Engineer: The target is a 4-oxalocrotonate tautomerase-like domain from a bacterial protein, and the sequence may be one domain of a longer chain. The binder is an antibody Fv, a heavy and a light variable domain.
Target sequence: MPHVIVKLYPGRSEQQKQALAKALTEAVMHTLNSAEDSVSVGIEDVAANDWTAKVYGPDIVDKAATIYKKPGYEPQ
Starting binder, heavy then light: VH: QVQLVQSGAEVKKPGSSVKVSCKASGGTLYNYAVSWVRQAPGQGLEWMGGILPIIDVANYAQKFQGRVTITADESTSTAYMELSSLRSEDTAVYYCARREGLLPTEPLSVIWGQGTMVTVSS VL: DIQMTQSPSTLSASVGDRVTITCRASQSISSYLAWYQQKPGKAPKLLIYKASNLQSGVPSRFSGSGSGTEFTLTISSLQPDDFATYYCQQYYKVHPTFGGGTKVEIK

Computed backbone of the complex, before any changes:
Amino acid sequence: MPHVIVKLYPGRSEQQKQALAKALTEAVMHTLNSAEDSVSVGIEDVAANDWTAKVYGPDIVDKAATIYKKPGYEPQ
Amino acid sequence: QVQLVQSGAEVKKPGSSVKVSCKASGGTLYNYAVSWVRQAPGQGLEWMGGILPIIDVANYAQKFQGRVTITADESTSTAYMELSSLRSEDTAVYYCARREGLLPTEPLSVIWGQGTMVTVSS
Amino acid sequence: DIQMTQSPSTLSASVGDRVTITCRASQSISSYLAWYQQKPGKAPKLLIYKASNLQSGVPSRFSGSGSGTEFTLTISSLQPDDFATYYCQQYYKVHPTFGGGTKVEIK
């Protein structure tokens, strides 16, 4: 039951978010041979001021062993 | 209006490799799934594998894992299937197919190439 | 992989006959089943997708039904153009699988 979570800064349209969810679903299906109905995609806006505390710290630094593609940036 | 044009027939010896091309004329392969399906004389259809070029992910049927390589070249709108360590039982017609409707819930549409005969004989 | 069992393997029929071909999946594939027609020396042609949806340009004498594990292709009144081999294919997952085929021959 793959579940994909995308966190990003606010400002993307609903059309962009829907297109992203579709593309991620397709990628998971093709890479993992998953059925469409087994895949879920969440897209969550996170304010830039909250990025380090809500995303970079807990999801990237604290879970470094689970990161298969590292960010090319460091937080301010 | 999109056509898939495959490379010509090949005669190969056991132990060699074959690489078949599949070019999209009047369209693209980039955002579509491309499959390779073979059919031995008098036999049924057998899916060998496929590729989704936009993310560069190939998948192979277990039977062919380790012997088949499927790639795509975006600049020429061409997909390739290479089968190594050929045996006489690999004698077949090899088809490429382009699939629209990548999610099963979407309407399905499939365009087939004309087929490429590969004969493996000693 | 999901196995597709197609029956019968060969079917003899006359023009005007009602023809029914069955396909069984080893596990549920919901309704994600396609039917193809193939004539000697030619690539397969998609007839039906999602179990029952007729592809554009396909004659209305072709119909499909089923869901889960059991599926049928029906030709209501067989025509000379319909003597061919028919394949089911599941596309529930990215690794599709074909049934063994049903050759429809002239009686």
């Amino acid at each position: 039951m793959p579940h994909v979570i995308v966190k990003l800064y606010p400002g993307r349209s609903e059309q962009q978010k829907q297109a992203l969810a579709k593309a991620l679903t397709e990628a998971v299906m093709h890479t993992l041979n998953s059925a469409e109905d087994s895949v879920s995609v969440g897209i969550e806006d996170v304010a830039a001021n909250d990025w380090t505390a809500k995303v970079y710290g807990p999801d990237i630094v604290d879970k470094a062993a689970t990161i298969y593609k590292k960010p090319g940036y460091e937080p301010q | 209006q999109v056509q898939l044009v495959q490379s010509g027939a090949e005669v190969k010896k056991p132990g060699s490799s074959v690489k078949v091309s599949c070019k999209a004329s009047g369209g693209t392969l980039y955002n579509y799934a491309v499959s390779w399906v073979r059919q031995a004389p008098g036999q049924g259809l057998e899916w060998m594998g496929g590729i989704l070029p936009i993310i560069d992910v190939a998948n192979y049927a277990q039977k062919f894992q380790g012997r088949v390589t499927i790639t795509a070249d975006e600049s020429t709108s061409t997909a390739y299937m290479e089968l190594s360590s050929l045996r006489s039982e690999d004698t077949a017609v090899y088809y490429c197919a382009r699939r629209e409707g990548l999610l099963p819930t979407e309407p399905l549409s499939v365009i087939w190439g004309q087929g490429t005969m590969v004969t493996v004989s000693s | 992989d999901i196995q597709m069992t197609q029956s019968p393997s060969t079917l003899s029929a006359s023009v005007g006959d009602r023809v029914t071909i069955t396909c069984r999946a080893s596990q549920s594939i919901s309704s994600y089943l396609a039917w193809y027609q193939q004539k000697p020396g030619k690539a397969p042609k998609l007839l039906i997708y999602k179990a029952s949806n007729l592809q554009s340009g396909v004659p209305s004498r072709f119909s499909g039904s089923g869901s889960g594990t059991e599926f049928t292709l029906t030709i209501s009144s067989l025509q000379p153009d319909d003597f061919a081999t028919y394949y089911c294919q599941q596309y529930y997952k990215v690794h599709p699988t074909f049934g063994g085929g049903t050759k429809v021959e002239i009686k």
Where does the antibody sit?

Analyst: On a mostly helical patch of the target running from Lys22 to Asp37, with a short loop at Asn33, Ser34 and Ala35. It mixes one positive charge, Lys22, with negative ones at Glu26, Glu36 and Asp37, and has small apolar spots at Ala27, Met29 and Ala35. Heavy CDR-H2 and CDR-H3 cover the helices, while light CDR-L3 covers the loop. Antibody residues are numbered sequentially along each chain. Structures and outcomes alike are computed, not measured: each effect comes from comparing how a structure prediction model rates the interfaces.

Engineer: The first variant is heavy T105Y/E106K, in CDR-H3. Thr105 hydrogen-bonds to target Glu36 through both backbone and side chain, and Glu106 forms a salt bridge with Lys22 while lying close to the like-charged Glu26. Is predicted binding to the target better or worse with these edits?

Analyst: Worse, so the baseline stays as it is. The model gives no pose it trusts, so the new contacts can't be read. Lysine at 106 would face Lys22 with a matching positive charge, which may contribute, but the two edits aren't separated.

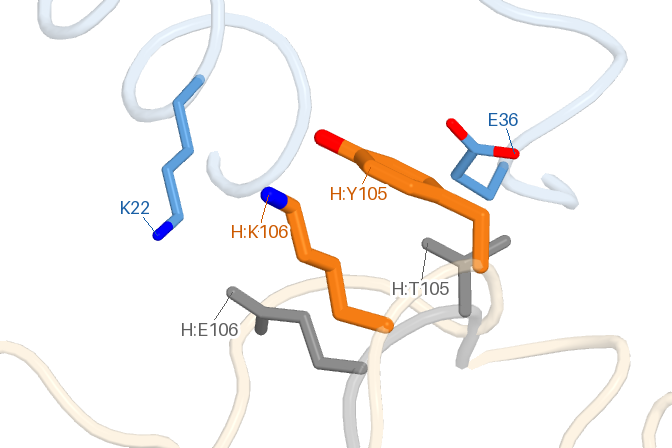
Heavy T105Y/E106K near target Lys22 and Glu36, with the old side chains gray, the new ones orange and the target's residues blue. Each close-up shows one of several predicted models, with close polar atoms joined by dashes; the text goes by what most predictions agree on, which may be fewer bonds.

Engineer: Now heavy L52T/T105Y. Leu52, in CDR-H2, packs against target His30; Thr105 has the Glu36 bonds already described. How is the predicted favourability of binding affected?

Analyst: It goes down, and the baseline is kept. Again the pose is too uncertain to show what replaces the old contacts. Tyrosine is much larger than threonine, so crowding beside Glu36 is one possible reason, though the loss of Leu52's apolar side chain could matter as well.

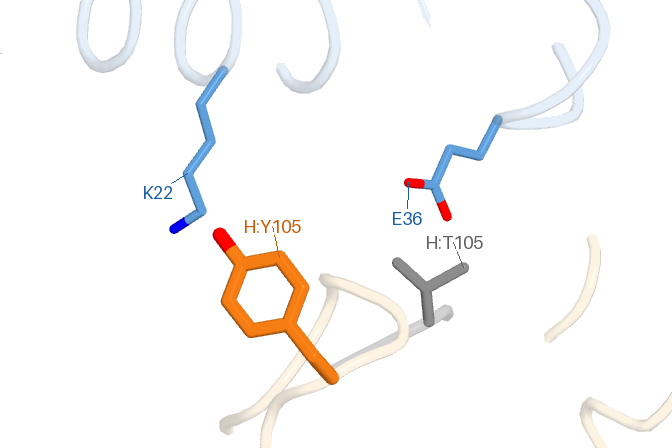
Heavy T105Y laid onto the earlier design's pose, with target Lys22 and Glu36.

Engineer: Next is a single edit, light Y92D in CDR-L3. Tyr92 packs on target Ala35 and Asp37 and hydrogen-bonds to Asp37. Is this variant predicted to bind less or more avidly than the baseline?

Analyst: Less avidly, so Tyr92 remains. No reliable pose emerges, but the charge offers a likely reason: aspartate puts a negative group near the target's own Asp37, and gives up the tyrosine ring.

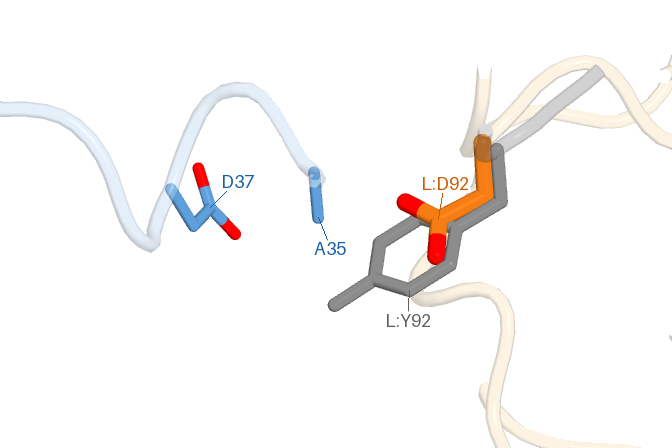
Light Y92D near target Ala35 and Asp37.

Engineer: Then heavy P104R/light V94L. Pro104, in CDR-H3, packs on target Met29 and Glu36. Val94, in CDR-L3, packs on Met29 and His30, and its backbone hydrogen-bonds to Asn33. Do the edits improve predicted binding, or are they a liability?

Analyst: Together they're a predicted liability, and neither is carried forward. The model isn't confident of where the new side chains go. Both old residues touch Met29, so disturbed apolar packing there is plausible, but which edit does the harm is unknown.

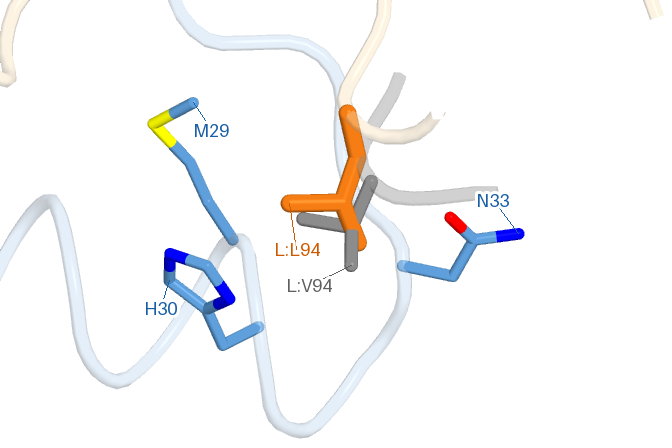
Light V94L near target Met29, His30 and Asn33.

Engineer: Consider heavy T105S alone. Thr105 still makes its backbone and side-chain hydrogen bonds to Glu36 and packs on that residue. Does the variant show enhanced predicted affinity over the baseline?

Analyst: Yes, enhanced, and T105S joins the baseline. Ser105 keeps both hydrogen bonds but loses the packing, and light Tyr92 loses its bond to Asp37. The contact list therefore doesn't explain the gain. Serine's smaller size may let the loop settle more easily against Glu36.

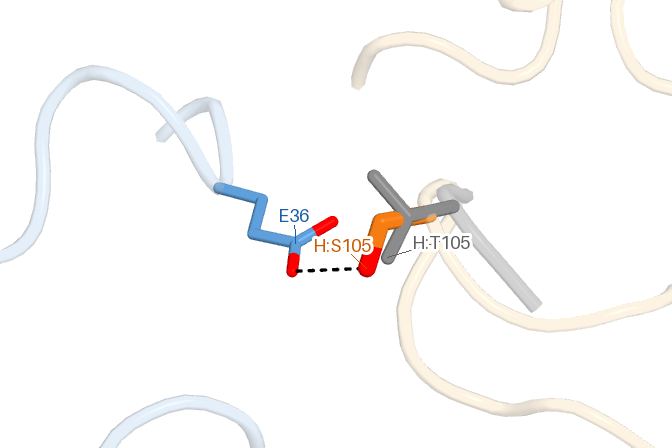
Heavy T105S beside target Glu36.

Engineer: On that baseline, take heavy L52T/light S30E. Leu52 packs on His30, while Ser30, in CDR-L1, only grazes Asp37. Is predicted binding better or worse?

Analyst: Worse, and both edits are dropped. There's no dependable pose to inspect. Glutamate at light 30 would bring a negative charge towards Asp37, a likely handicap, but threonine at heavy 52 also gives up apolar surface, and the pair doesn't tell them apart.

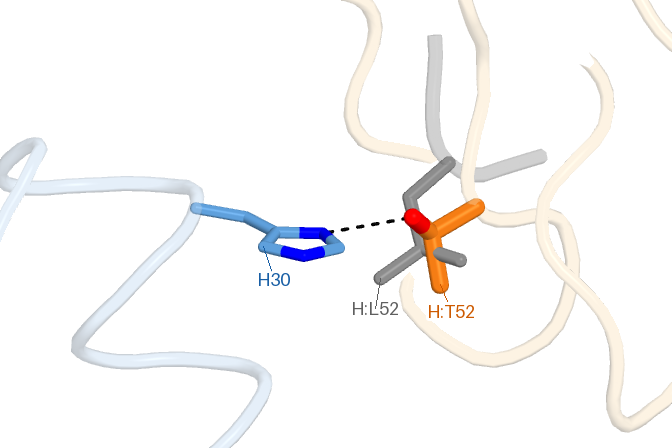
Heavy L52T near target His30.

Engineer: Heavy E106D shortens the acidic side chain in CDR-H3 that pairs with Lys22 and sits near Glu26. What happens to the predicted favourability of binding?

Analyst: It's essentially unaffected, so the baseline keeps Glu106. Asp106 still forms the salt bridge with Lys22 and still lies near Glu26, though light Lys93 loses its packing on Asn33. The preserved negative charge probably explains why so little changes.

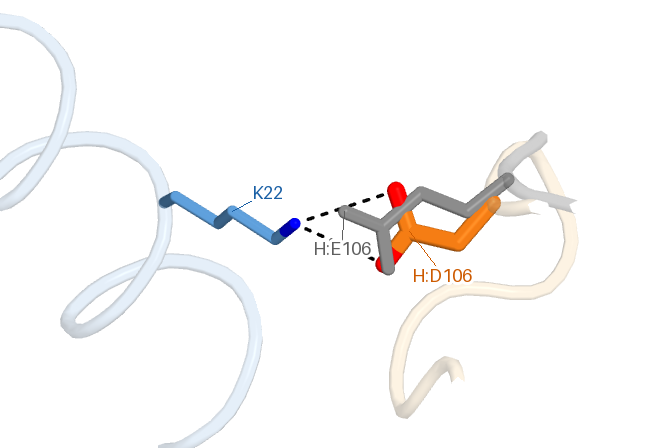
Heavy E106D beside target Lys22.

Engineer: Next, heavy L102V/light Y92L. Leu102, in CDR-H3, packs on Glu26. Tyr92 now packs only on Ala35, its bond to Asp37 having gone with T105S. Is the variant predicted to bind less or more avidly than the baseline?

Analyst: More avidly, and both edits are carried forward. Val102 packs on Lys22 as well as Glu26, and Leu92 keeps the contact with Ala35. Nearby, heavy Leu52 now reaches Glu26, and Glu106 no longer crowds that like charge. The wider packing on the helix may help, but the credit belongs to the pair.

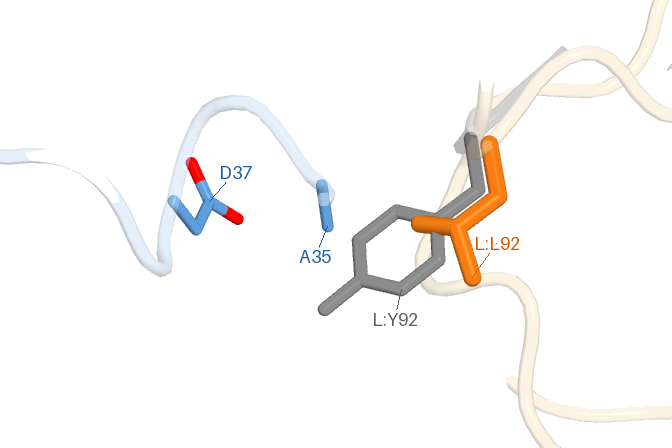
Light Y92L near target Ala35 and Asp37.

Engineer: Light L92N/K93L changes two neighbours in CDR-L3. Leu92 packs on Ala35, and Lys93 packs on Asn33 and Ala35. Does this improve predicted binding, or is it a liability?

Analyst: It's a predicted liability, so Leu92 and Lys93 stay. Asn92 makes only glancing contact with Met29, Ala35 and Glu36, while Leu93 holds Ala35 but loses Asn33. Thinner packing over the loop is a reasonable explanation for the combination, without singling out either edit.

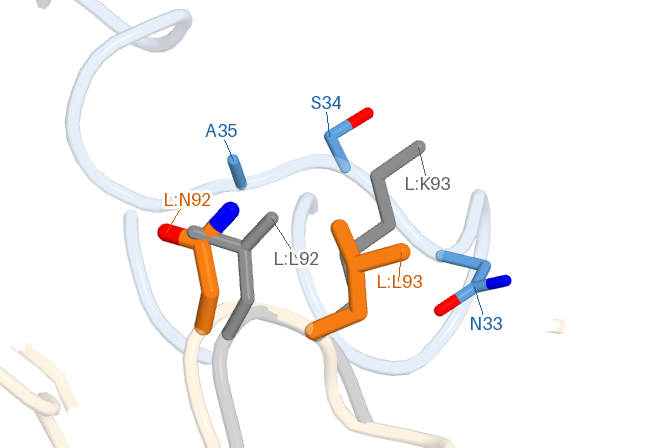
Light L92N/K93L near target Asn33, Ser34 and Ala35.

Engineer: Now light L92N/P96L. Leu92 packs on Ala35, whereas Pro96, also in CDR-L3, has no steady contact with the target. Does this variant show enhanced predicted affinity?

Analyst: Yes, enhanced, and both edits enter the baseline. Asn92 again makes only light contact, here with Met29, Ser34, Ala35 and Glu36, and Leu96 still doesn't touch the target steadily. Elsewhere, light Ser30 gains a hydrogen bond to Asp37 and the backbone of light His95 gains one to Asn33. Those polar contacts may account for the gain; the share due to each edit is unresolved.

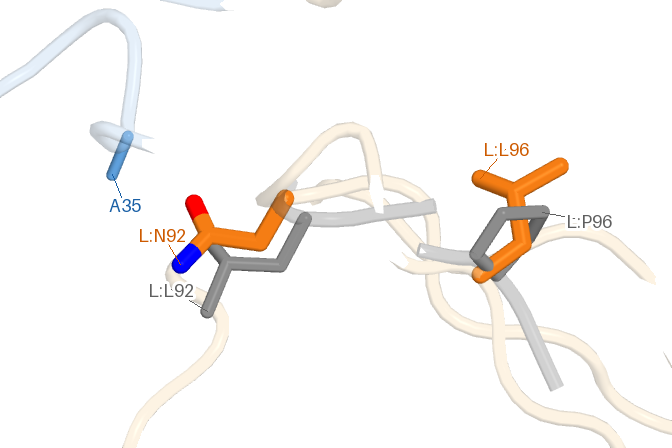
Light L92N/P96L near target Ala35.

Engineer: Heavy V110I/light K93L comes next. Val110, late in CDR-H3, has no steady target contact; Lys93 packs on Asn33 and Ala35. Is predicted binding better or worse?

Analyst: Neither; it's about the same, and the baseline is unchanged. Leu93 keeps the packing on Asn33 and Ala35, and Ile110 stays clear of the target. Lys93 has no salt bridge to lose here, which fits the small effect.

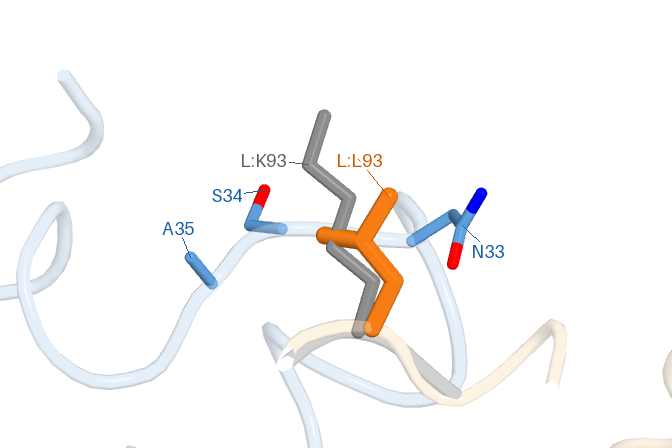
Light K93L near target Asn33, Ser34 and Ala35.

Engineer: What of heavy A33P/light S30N? Ala33, in CDR-H1, just brushes His30, and Ser30 hydrogen-bonds to Asp37. How does the predicted favourability of binding respond?

Analyst: It barely moves, so neither edit is adopted. Pro33 now packs on His30 and Asn30 keeps the bond to Asp37, but light Tyr32 loses its own hydrogen bond to Asp37. The gain and the loss may offset each other.

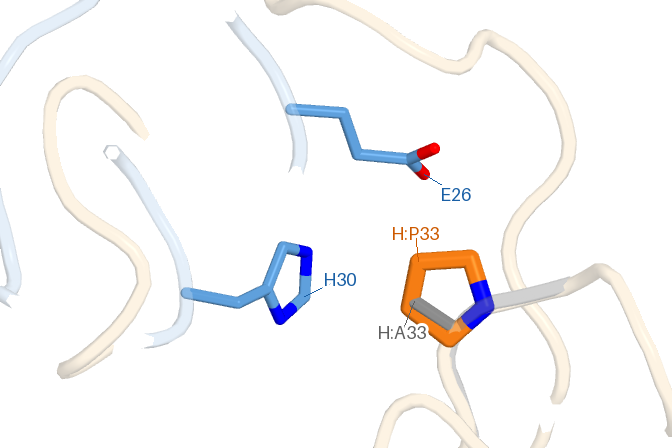
Heavy A33P near target Glu26 and His30.

Engineer: Then heavy L103I/E106Y, both in CDR-H3. Leu103 packs on Lys22, Thr25, Glu26 and Glu36; Glu106 holds its salt bridge with Lys22. Is the variant predicted to bind less or more avidly?

Analyst: Less avidly, and the baseline stands. Ile103 keeps all four contacts, but Tyr106 only packs on Lys22. The backbones of heavy Leu52 and Val57 gain hydrogen bonds to His30, while Val102 loses Lys22 and light Ser30 and Tyr32 lose their bonds to Asp37. The missing salt bridge is a likely factor, since tyrosine has no negative charge to offer Lys22, though the edits come as a pair.

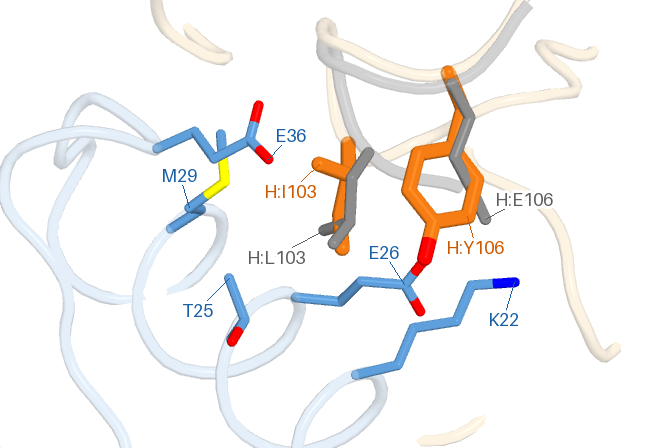
Heavy L103I/E106Y near target Lys22, Thr25, Glu26, Met29 and Glu36.

Engineer: Next is heavy L108E/light H95T. Leu108, in CDR-H3, has no steady target contact. His95, in CDR-L3, packs on Asn33 and hydrogen-bonds to it through its backbone. Do these edits improve predicted binding, or are they a liability?

Analyst: They improve it, and both join the baseline. Thr95 keeps the packing and the backbone bond and adds a side-chain hydrogen bond to Asn33. Glu108 still has no steady contact. The extra polar contact is the plainest explanation, but L108E isn't tested apart from it.

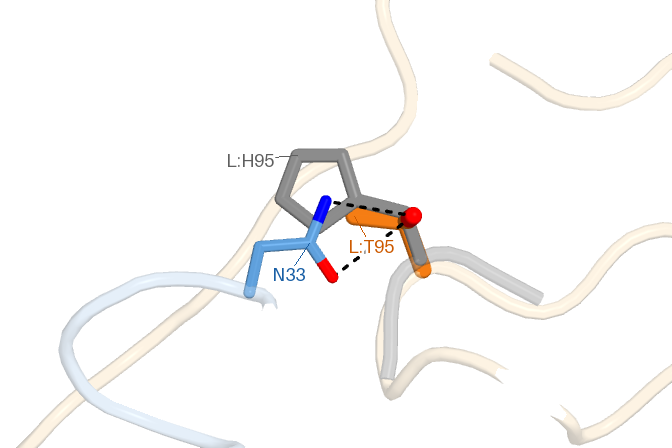
Light H95T beside target Asn33.

Engineer: Heavy A33L/I55F enlarges two side chains. Ala33 brushes His30, and Ile55, in CDR-H2, packs on Ala27. Does the variant show enhanced predicted affinity over the baseline?

Analyst: No, it's greatly diminished, and both edits are rejected. Leu33 does pack on His30, and Phe55 packs on Glu26 and Ala27, yet Leu52 loses Glu26 and Val102 loses Lys22. The added bulk may push neighbours out of place, though the contacts don't show which edit is responsible.

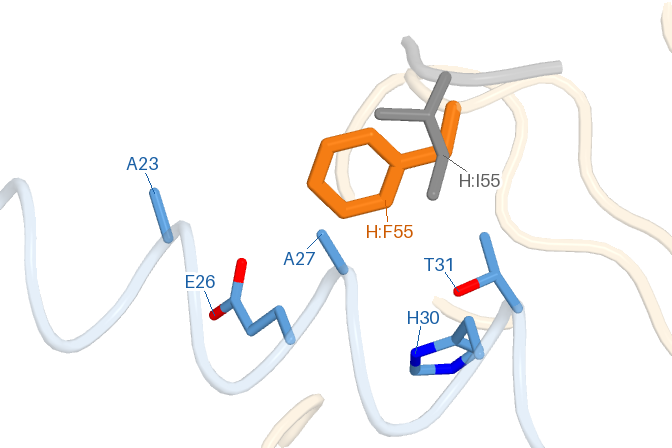
Heavy I55F near target Ala23, Glu26, Ala27, His30 and Thr31.

Engineer: And heavy S105F/light T95I? Ser105 hydrogen-bonds to Glu36 through backbone and side chain; Thr95 does the same with Asn33 and packs on it. Is predicted binding better or worse?

Analyst: Far worse, and the baseline is retained. The model can't place this interface with confidence. Neither phenylalanine nor isoleucine has a side chain that can hydrogen-bond, so the polar side-chain links to Glu36 and Asn33 can't survive, a likely reason for the drop.

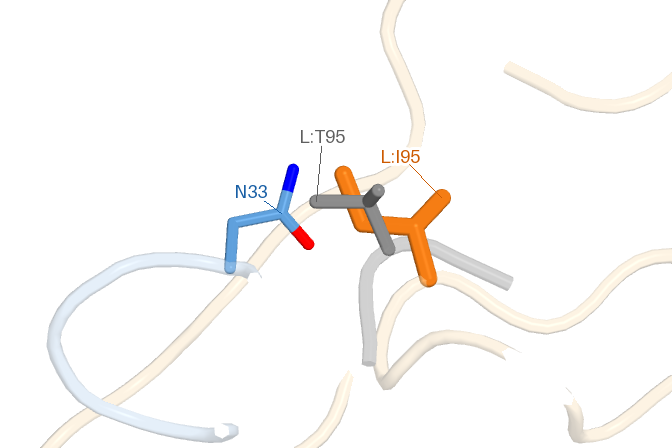
Light T95I beside target Asn33.

Engineer: Which design stands as the best, and what does it carry?

Analyst: It's the baseline set by L108E/H95T, and it is predicted to bind far better than the start. It carries heavy L102V, T105S and L108E, and light Y92N, reached by way of leucine, with H95T and P96L.
Best design, heavy then light: VH: QVQLVQSGAEVKKPGSSVKVSCKASGGTLYNYAVSWVRQAPGQGLEWMGGILPIIDVANYAQKFQGRVTITADESTSTAYMELSSLRSEDTAVYYCARREGVLPSEPESVIWGQGTMVTVSS VL: DIQMTQSPSTLSASVGDRVTITCRASQSISSYLAWYQQKPGKAPKLLIYKASNLQSGVPSRFSGSGSGTEFTLTISSLQPDDFATYYCQQYNKVTLTFGGGTKVEIK

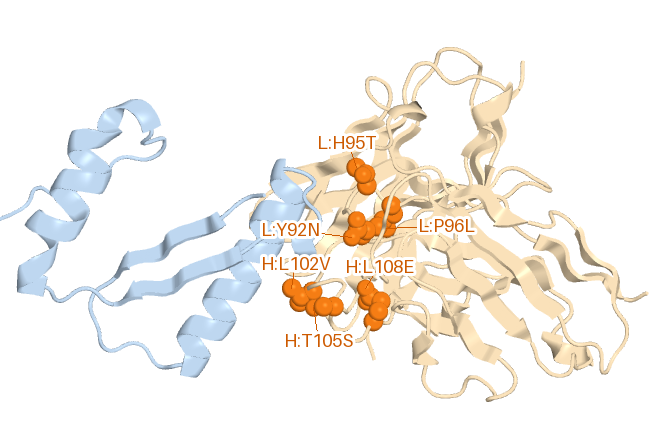
The whole final complex, with the target pale blue, the binder pale orange and the side chains that differ from the start shown as orange spheres.

Engineer: So what does this target want from a binder?

Analyst: Along the helices, the predictions favor compact apolar side chains: heavy Leu52 on Glu26 and His30, Ile55 on Ala27, Val57 on His30, Val102 and Leu103 around Lys22 and Glu26, and Pro104 on Met29 and Glu36. Heavy Asn59 adds a side-chain hydrogen bond to the backbone of His30. Position 105 favors a small hydroxyl residue facing Glu36, with serine ahead of threonine; every variant with an aromatic there fares worse, though always alongside another edit. Position 106 favors an acid for Lys22: aspartate does about as well as glutamate, while lysine and tyrosine appear only in losing pairs.

On the light chain, Ser30 and Tyr32 supply hydrogen bonds to Asp37, Val94 packs on Met29, His30 and Asn33, and Thr95 grips Asn33. Position 93 mainly needs packing, and its lysine can probably become leucine. Position 92 tolerates several neutral residues, depending on its partners, but not aspartate.

The predictions advise against adding negative charge near Asp37, most clearly at light 92. They also caution, less firmly because the edits came in pairs, against bulk at heavy 33 and 55, and against trading heavy Leu52 for threonine.